Scientist: The target is an AB hydrolase-1 domain-containing protein from Pseudomonadota: MKPPSKRLWALEVPRGAFGLASLAFAGATLAQGPRGDGRPVLLLPGLFNGDRSNMFLRRYLVSLGYRAEGWGLGRNFGARAIGAEGDRLIDRVRALHDETGERVTLVGVSLGGIMARFVAHQAPDLVREVITISSPFAGSPRATNVWRAFEALTGERIDAPEVIARSALIAQPLPVPTSAIWSRSDGLVNGMICHDGDGRAVEVRSSHLGVQVRPQVLLAVAQVLGGVA

The starting minibinder is: SLFELIKKLLQEGSSDPTADFAIAAIEYGIYVSIADLIEASREDDEDEDEEEVEEFEEEQKKVDKIFEKKLDKWFEEVVFPNR

Predicted starting complex, target first:
Amino acid sequence: MKPPSKRLWALEVPRGAFGLASLAFAGATLAQGPRGDGRPVLLLPGLFNGDRSNMFLRRYLVSLGYRAEGWGLGRNFGARAIGAEGDRLIDRVRALHDETGERVTLVGVSLGGIMARFVAHQAPDLVREVITISSPFAGSPRATNVWRAFEALTGERIDAPEVIARSALIAQPLPVPTSAIWSRSDGLVNGMICHDGDGRAVEVRSSHLGVQVRPQVLLAVAQVLGGVA
Amino acid sequence: SLFELIKKLLQEGSSDPTADFAIAAIEYGIYVSIADLIEASREDDEDEDEEEVEEFEEEQKKVDKIFEKKLDKWFEEVVFPNR
Repeated sequence: MKPPSKRLWALEVPRGAFGLASLAFAGATLAQGPRGDGRPVLLLPGLFNGDRSNMFLRRYLVSLGYRAEGWGLGRNFGARAIGAEGDRLIDRVRALHDETGERVTLVGVSLGGIMARFVAHQAPDLVREVITISSPFAGSPRATNVWRAFEALTGERIDAPEVIARSALIAQPLPVPTSAIWSRSDGLVNGMICHDGDGRAVEVRSSHLGVQVRPQVLLAVAQVLGGVA
Repeated sequence: SLFELIKKLLQEGSSDPTADFAIAAIEYGIYVSIADLIEASREDDEDEDEEEVEEFEEEQKKVDKIFEKKLDKWFEEVVFPNR
């Protein structure tokens, strides 16, 4: 699987900026989101991003009536953020599960969705469902324009045996319901490796940068949560 | 400072709720981009002043809270005006 074209890559910043600007005019679209039921939703940011990157999505889900929280682990630098065995992320999910008495819905953007899938495999009794957004879990990291940035920021190599083994595990069918939100026009990650035949796939039109503030994506997340996507 | 500028800009508004939010979103997006670059340059410099890092983080929280209020107001008044 090839990475996105250089043309799509070059359009990432202007498309991301347009997506952000369009949010202000998306009131009618966002109003269609089904009401929430107070259930816990944990938002996992993408590579380099922290909870600030998910502020729009979090506040939207809260406005709908969900208990949406950021992961609280700082910037996502891979294992440095979540622990070598993902233990800090699993502990965060357990804490929310124990506080609410409910299994937690995990919503992850890009690398955050890969991490959500990891948690669902390791601790399925804590997880209600996984929603991934532009998360390249179903193919080679070489089908992205960002795998070198991943290596630089996390200190992990995509060719390392333990990384390959972990990626293979993460790609296995989940033991909990899953929905994959993906875009064929994503300029950093080949959209075809962001979904598979397991669970639901919801196609949107978006750049990779700013995907979590795109109105269509915010609505898609709300629809999945409400059972209508 | 960056923080004083962005706080002033976010507190300035428009009477049109859509315009007010759109302007605030752009200002906040620019602010976040600049703040991220500052943090990235500091992480390459191992001689960090812990007090300066704490003050930077506290100011970021203040800016985030101001924008979050605008975002919540927009959801409440524009997206879900009857809730």

Colleague: Every structure and outcome here is predicted, with no binding measured.

Scientist: Can a candidate with Y28A, E39D and E68L out-bind the starting design, our reference?

Colleague: No, it is predicted to fall far short. In the reference, binder Y28 rests against target R52 and M55, while E39 pairs with target R75 and E68 with target R58 and R59. The candidate has no reliable placement, but losing a ring and an acid facing arginines plausibly hurts.

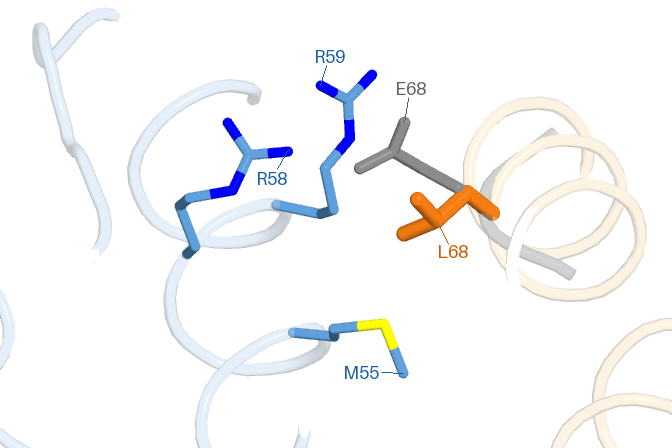
E68L near target M55, R58 and R59, with the old side chain gray, the new one orange and target residues blue. Each close-up shows one of several predicted models, with close polar atoms joined by dashes; the text counts only contacts that most of the models share.

Scientist: Should V32L, D36N and F75L keep, gain or lose binding?

Colleague: They are likely to gain binding, and this becomes the reference. On helix 2, L32 still meets target R52, while N36 gives up a salt bridge and only grazes target R75. On helix 3, L75 covers target R59, Y60 and S63, as phenylalanine does. These contacts don't explain the gain.

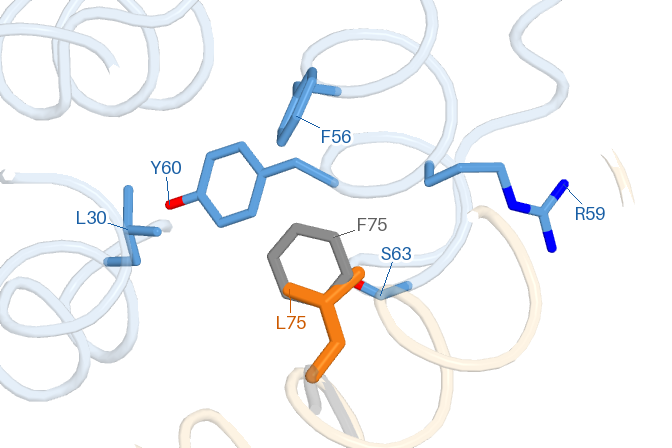
F75L beside target R59, Y60 and S63.

Scientist: If the binder carried L71F and L75G, would binding get stronger?

Colleague: No, it is expected to weaken greatly. Binder F71 trades target M55 for Y60, and G75 loses the leucine's contacts. The salt bridge from binder E68 to target R59 also goes. Glycine may both leave a gap and loosen helix 3.

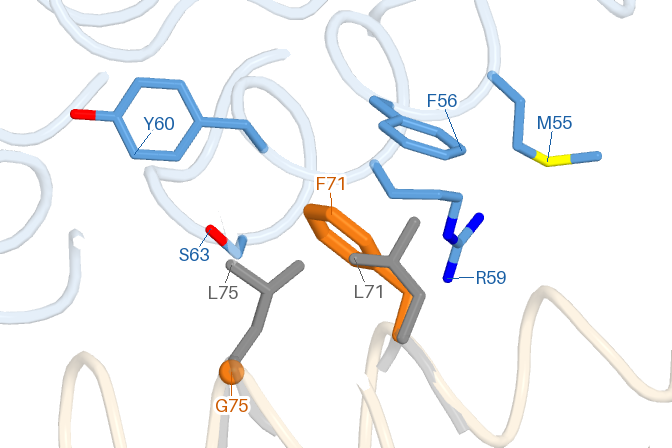
L71F and L75G with target M55, F56, R59, Y60 and S63.

Scientist: I only have budget for improved binding. Does T18I with F80H qualify?

Colleague: It qualifies; predicted binding goes up, making this the reference. Binder I18 keeps threonine's contacts with target A24 and F25, nonpolar partners that may suit isoleucine better. In the binder's tail, H80 hydrogen-bonds to target S63 but gives up target A31, Y60 and L64. Either mutation could be responsible.

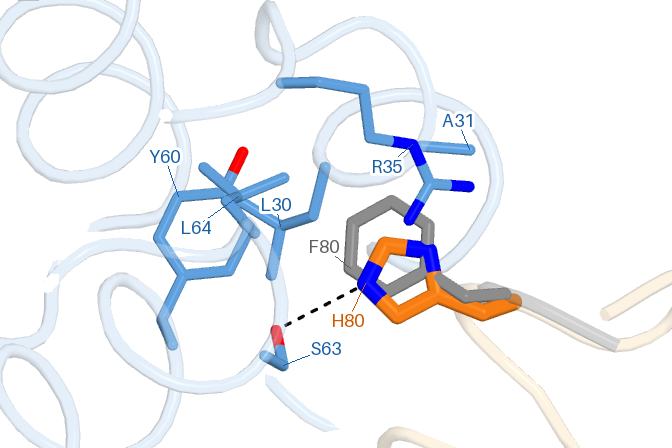
F80H among target A31, Y60, S63 and L64.

Scientist: Classify the effect of L32I, D64Y and E68D on affinity: enhancing, neutral or detrimental?

Colleague: Strongly detrimental, as modelled. Binder I32 lets go of target R52. Binder Y64 hydrogen-bonds to target R58 but forfeits the salt bridge to target R52, and the shorter D68 bridges to target R59 without R58. Poorer charge pairing along these arginines may be the cost.

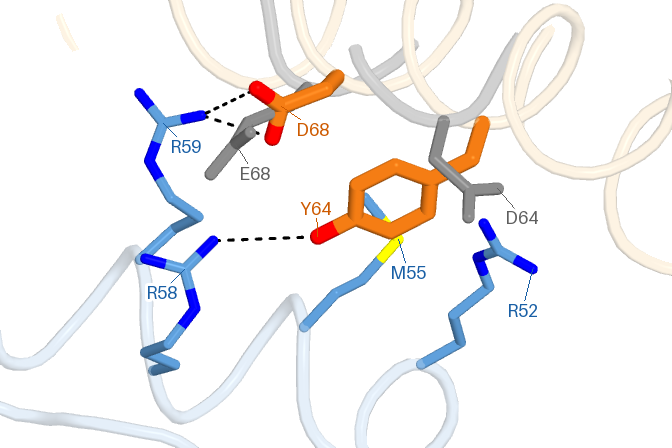
D64Y and E68D facing target R52, M55, R58 and R59.

Scientist: Can F21M, E68R and D72N together out-bind the reference?

Colleague: No, the prediction falls far short, with no dependable bound arrangement. Binder F21 normally lies against target L23, A24 and F56, and both acids pair with target R59. Removing the ring and those negative charges, while placing an arginine near target arginines, probably undermines both patches.

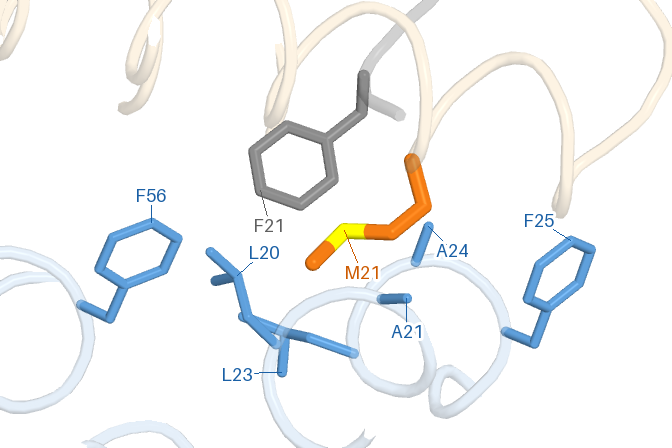
F21M laid onto the reference's pose, near target L23, A24 and F56.

Scientist: Is a candidate with V63I, L71I and H80F expected to keep, gain or lose binding?

Colleague: It is likely to keep it, so the reference stands. Binder position 63 makes no lasting contact either way, and I71 retains target M55, F56 and R59. Binder F80 exchanges the hydrogen bond to target S63 for broader packing. That suggests histidine is not essential, though the mutations could offset one another.

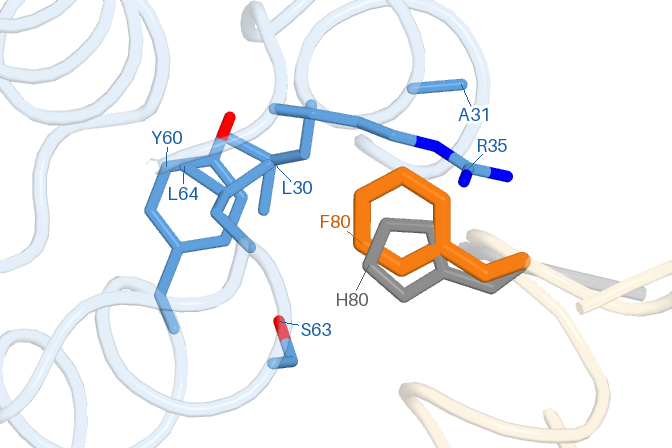
H80F among target A31, Y60, S63 and L64.

Scientist: With I23P, A25M and L71I, would the binder hold on more strongly?

Colleague: No, its computed binding weakens sharply. Binder M25 reaches target L20 and I71 keeps the leucine's partners, but binder F67 loses target F56 and E68 loses its bridge to target R59. Binder position 23 stays off the interface, yet proline there could distort helix 2, since it lacks the backbone hydrogen a helix needs.

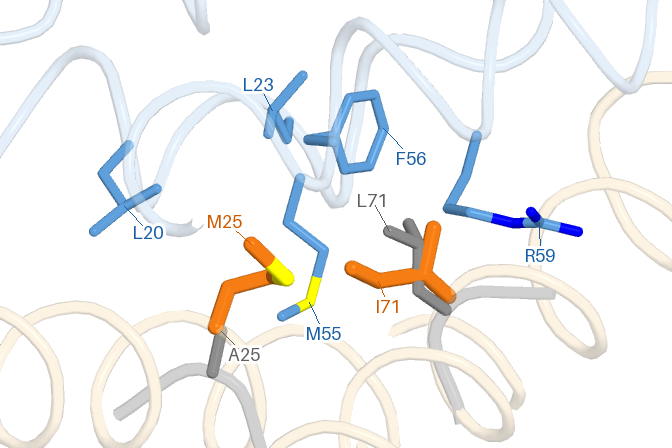
L71I and A25M with target L20, M55, F56 and R59.

Scientist: Do N36D, D72Q and L75I earn a place in a budget reserved for stronger binders?

Colleague: They don't; predicted binding goes down. Binder D36 turns a hydrogen bond to target R75 into a salt bridge and touches target F48. However, Q72 reduces a salt bridge with target R59 to a hydrogen bond, and I75 loses target Y60 and S63. The losses on helix 3 seem to outweigh the gain.

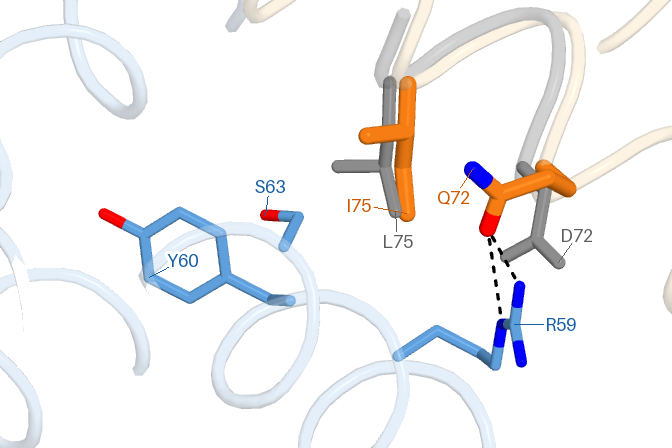
L75I and D72Q beside target R59, Y60 and S63.

Scientist: Is A40D with F67L enhancing, neutral or detrimental for affinity?

Colleague: Very detrimental, by prediction. Binder D40 adds contact with target F48 and a salt bridge to target R75. But where F67 lies against target M55 and F56, leucine only brushes that methionine. The ring's reach may matter more than the added charge pair.

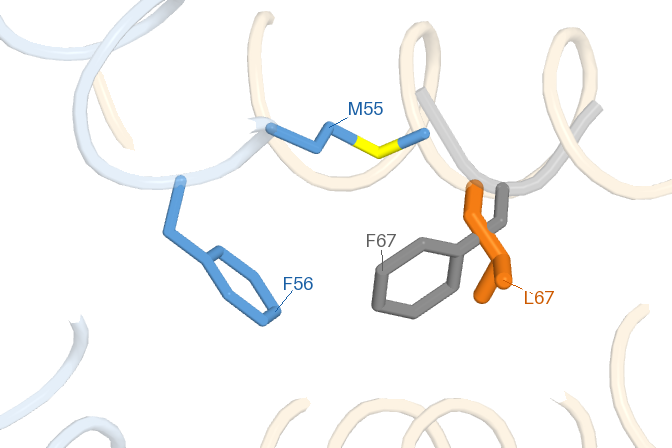
F67L next to target M55 and F56.

Scientist: Can a candidate carrying E68R, W74V and V78K beat the reference?

Colleague: No, its expected binding falls far short, and its position on the target is uncertain. In the reference, W74 covers target L23, A24 and L30 and hydrogen-bonds to that alanine's backbone. Valine's side chain is much smaller and cannot make this bond. Binder K78 puts charge where valine skims target G27, and R68 may repel target R58 and R59.

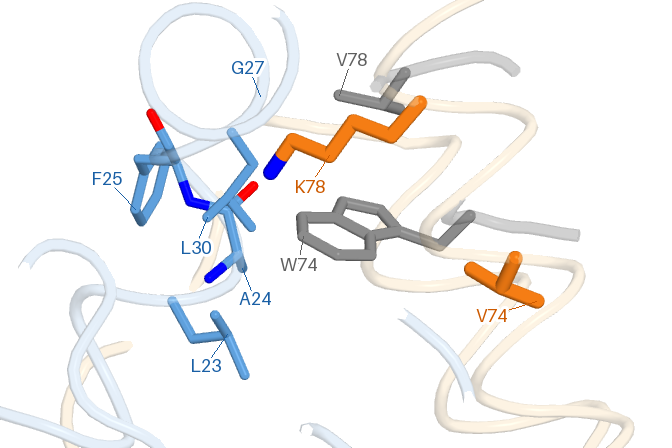
W74V and V78K laid onto the reference's pose, near target L23, A24, G27 and L30.

Scientist: What about N36E, L71Q and L75M: is binding kept, gained or lost?

Colleague: Much of it is likely to be lost, and no trustworthy complex emerges. Binder N36 ordinarily hydrogen-bonds to target R75, while the two leucines cover the target helix from M55 to S63. A polar glutamine facing target M55 and F56 is a plausible culprit, though it isn't tested alone.

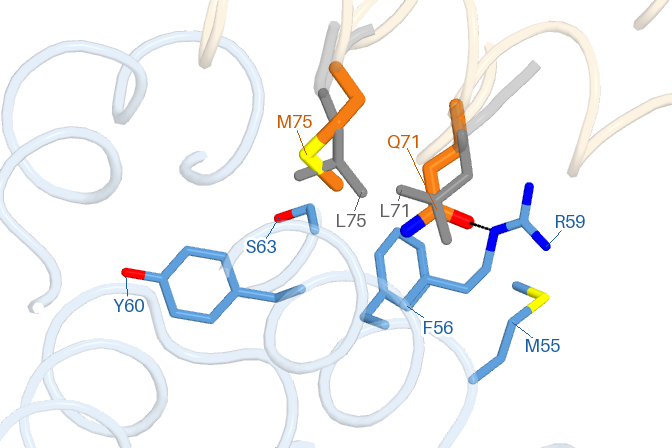
L71Q and L75M with target M55, F56, R59, Y60 and S63.

Scientist: If the binder carried A25M, I26A and E58K, would binding strengthen?

Colleague: Yes, it is predicted to strengthen, and this becomes the reference. Where alanine makes no lasting contact, binder M25 reaches target L20, L23, A24 and F56. Binder positions 26 and 58 stay clear of the target. Filling that hydrophobic patch is the likeliest explanation, which would put the earlier A25M candidate's loss down to its accompanying mutations.

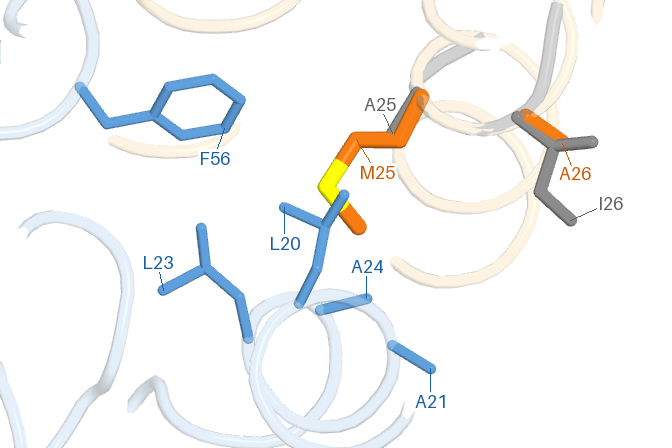
A25M and I26A with target L20, L23, A24 and F56.

Scientist: If I can only afford gains in binding, do D20E, A40D and L71I qualify?

Colleague: They don't; modelled binding drops steeply. Binder position 20 stays out of contact, D40 again pairs with target R75, and I71 keeps its neighbours. Yet binder M25 loses target A24 and F56, and F67 loses target M55. The mutations may shift the helices enough to loosen the hydrophobic centre.

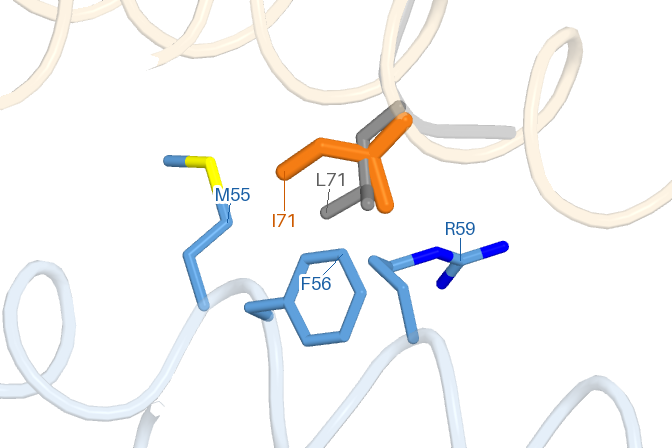
L71I against target M55, F56 and R59.

Scientist: How would you classify the effect of A22S, E39F and L71I on affinity?

Colleague: Detrimental, in the prediction. Binder S22 only skims target A24 and F25, and F39 sacrifices the salt bridge to target R75. Although I71 holds its contacts, binder M25 and F67 both lose target F56. Lost charge pairing and looser packing may both contribute.

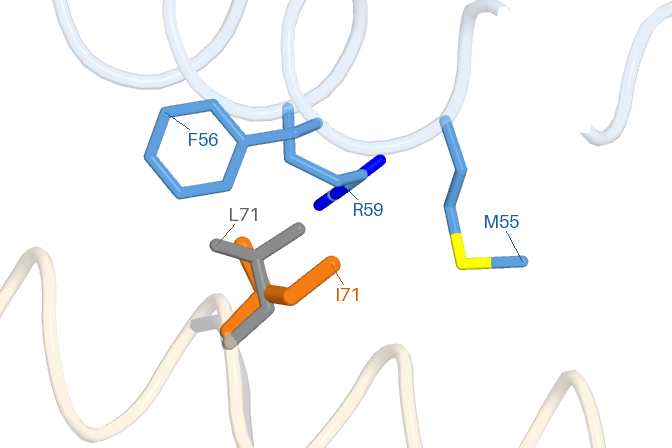
L71I alongside target M55, F56 and R59.

Scientist: Which design comes out best overall?

Colleague: The one carrying T18I, A25M, I26A, V32L, D36N, E58K, F75L and F80H. It has a confidently modelled interface and is predicted to bind far better than the start: SLFELIKKLLQEGSSDPIADFAIAMAEYGIYLSIANLIEASREDDEDEDEEEVEEFEKEQKKVDKIFEKKLDKWLEEVVHPNR

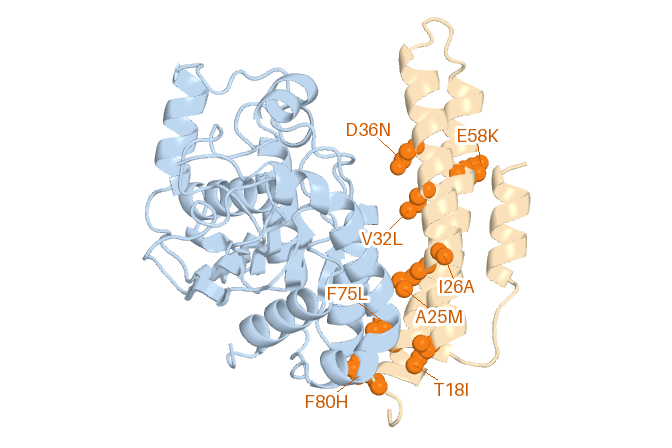
The final complex, with the target pale blue, the binder pale orange and side chains that differ from the start as orange spheres.

Scientist: So what does this target want from a binder?

Colleague: The predictions favor a hydrophobic centre bordered by acids. Binder I18, F21, M25 and W74 supply nonpolar bulk against the target stretch from L20 to L30. An aromatic F67 and leucines at binder positions 71 and 75 cover the target helix bearing M55, F56 and Y60. Binder D64, E68 and D72 pair with target R52, R58 and R59, and binder E39 with target R75. Binder Y28 and L32 also meet target R52, while position 80 appears to accept histidine or phenylalanine.

Because the mutations come in groups, individual preferences remain inferences. Still, the predictions argue against replacing binder E68, shrinking the aromatics at 21, 67 and 74, making 71 polar, or putting proline or glycine into these helices. Isoleucine at 71 never accompanies a gain, and extra salt bridges to target R75 do not appear to make up for lost central packing.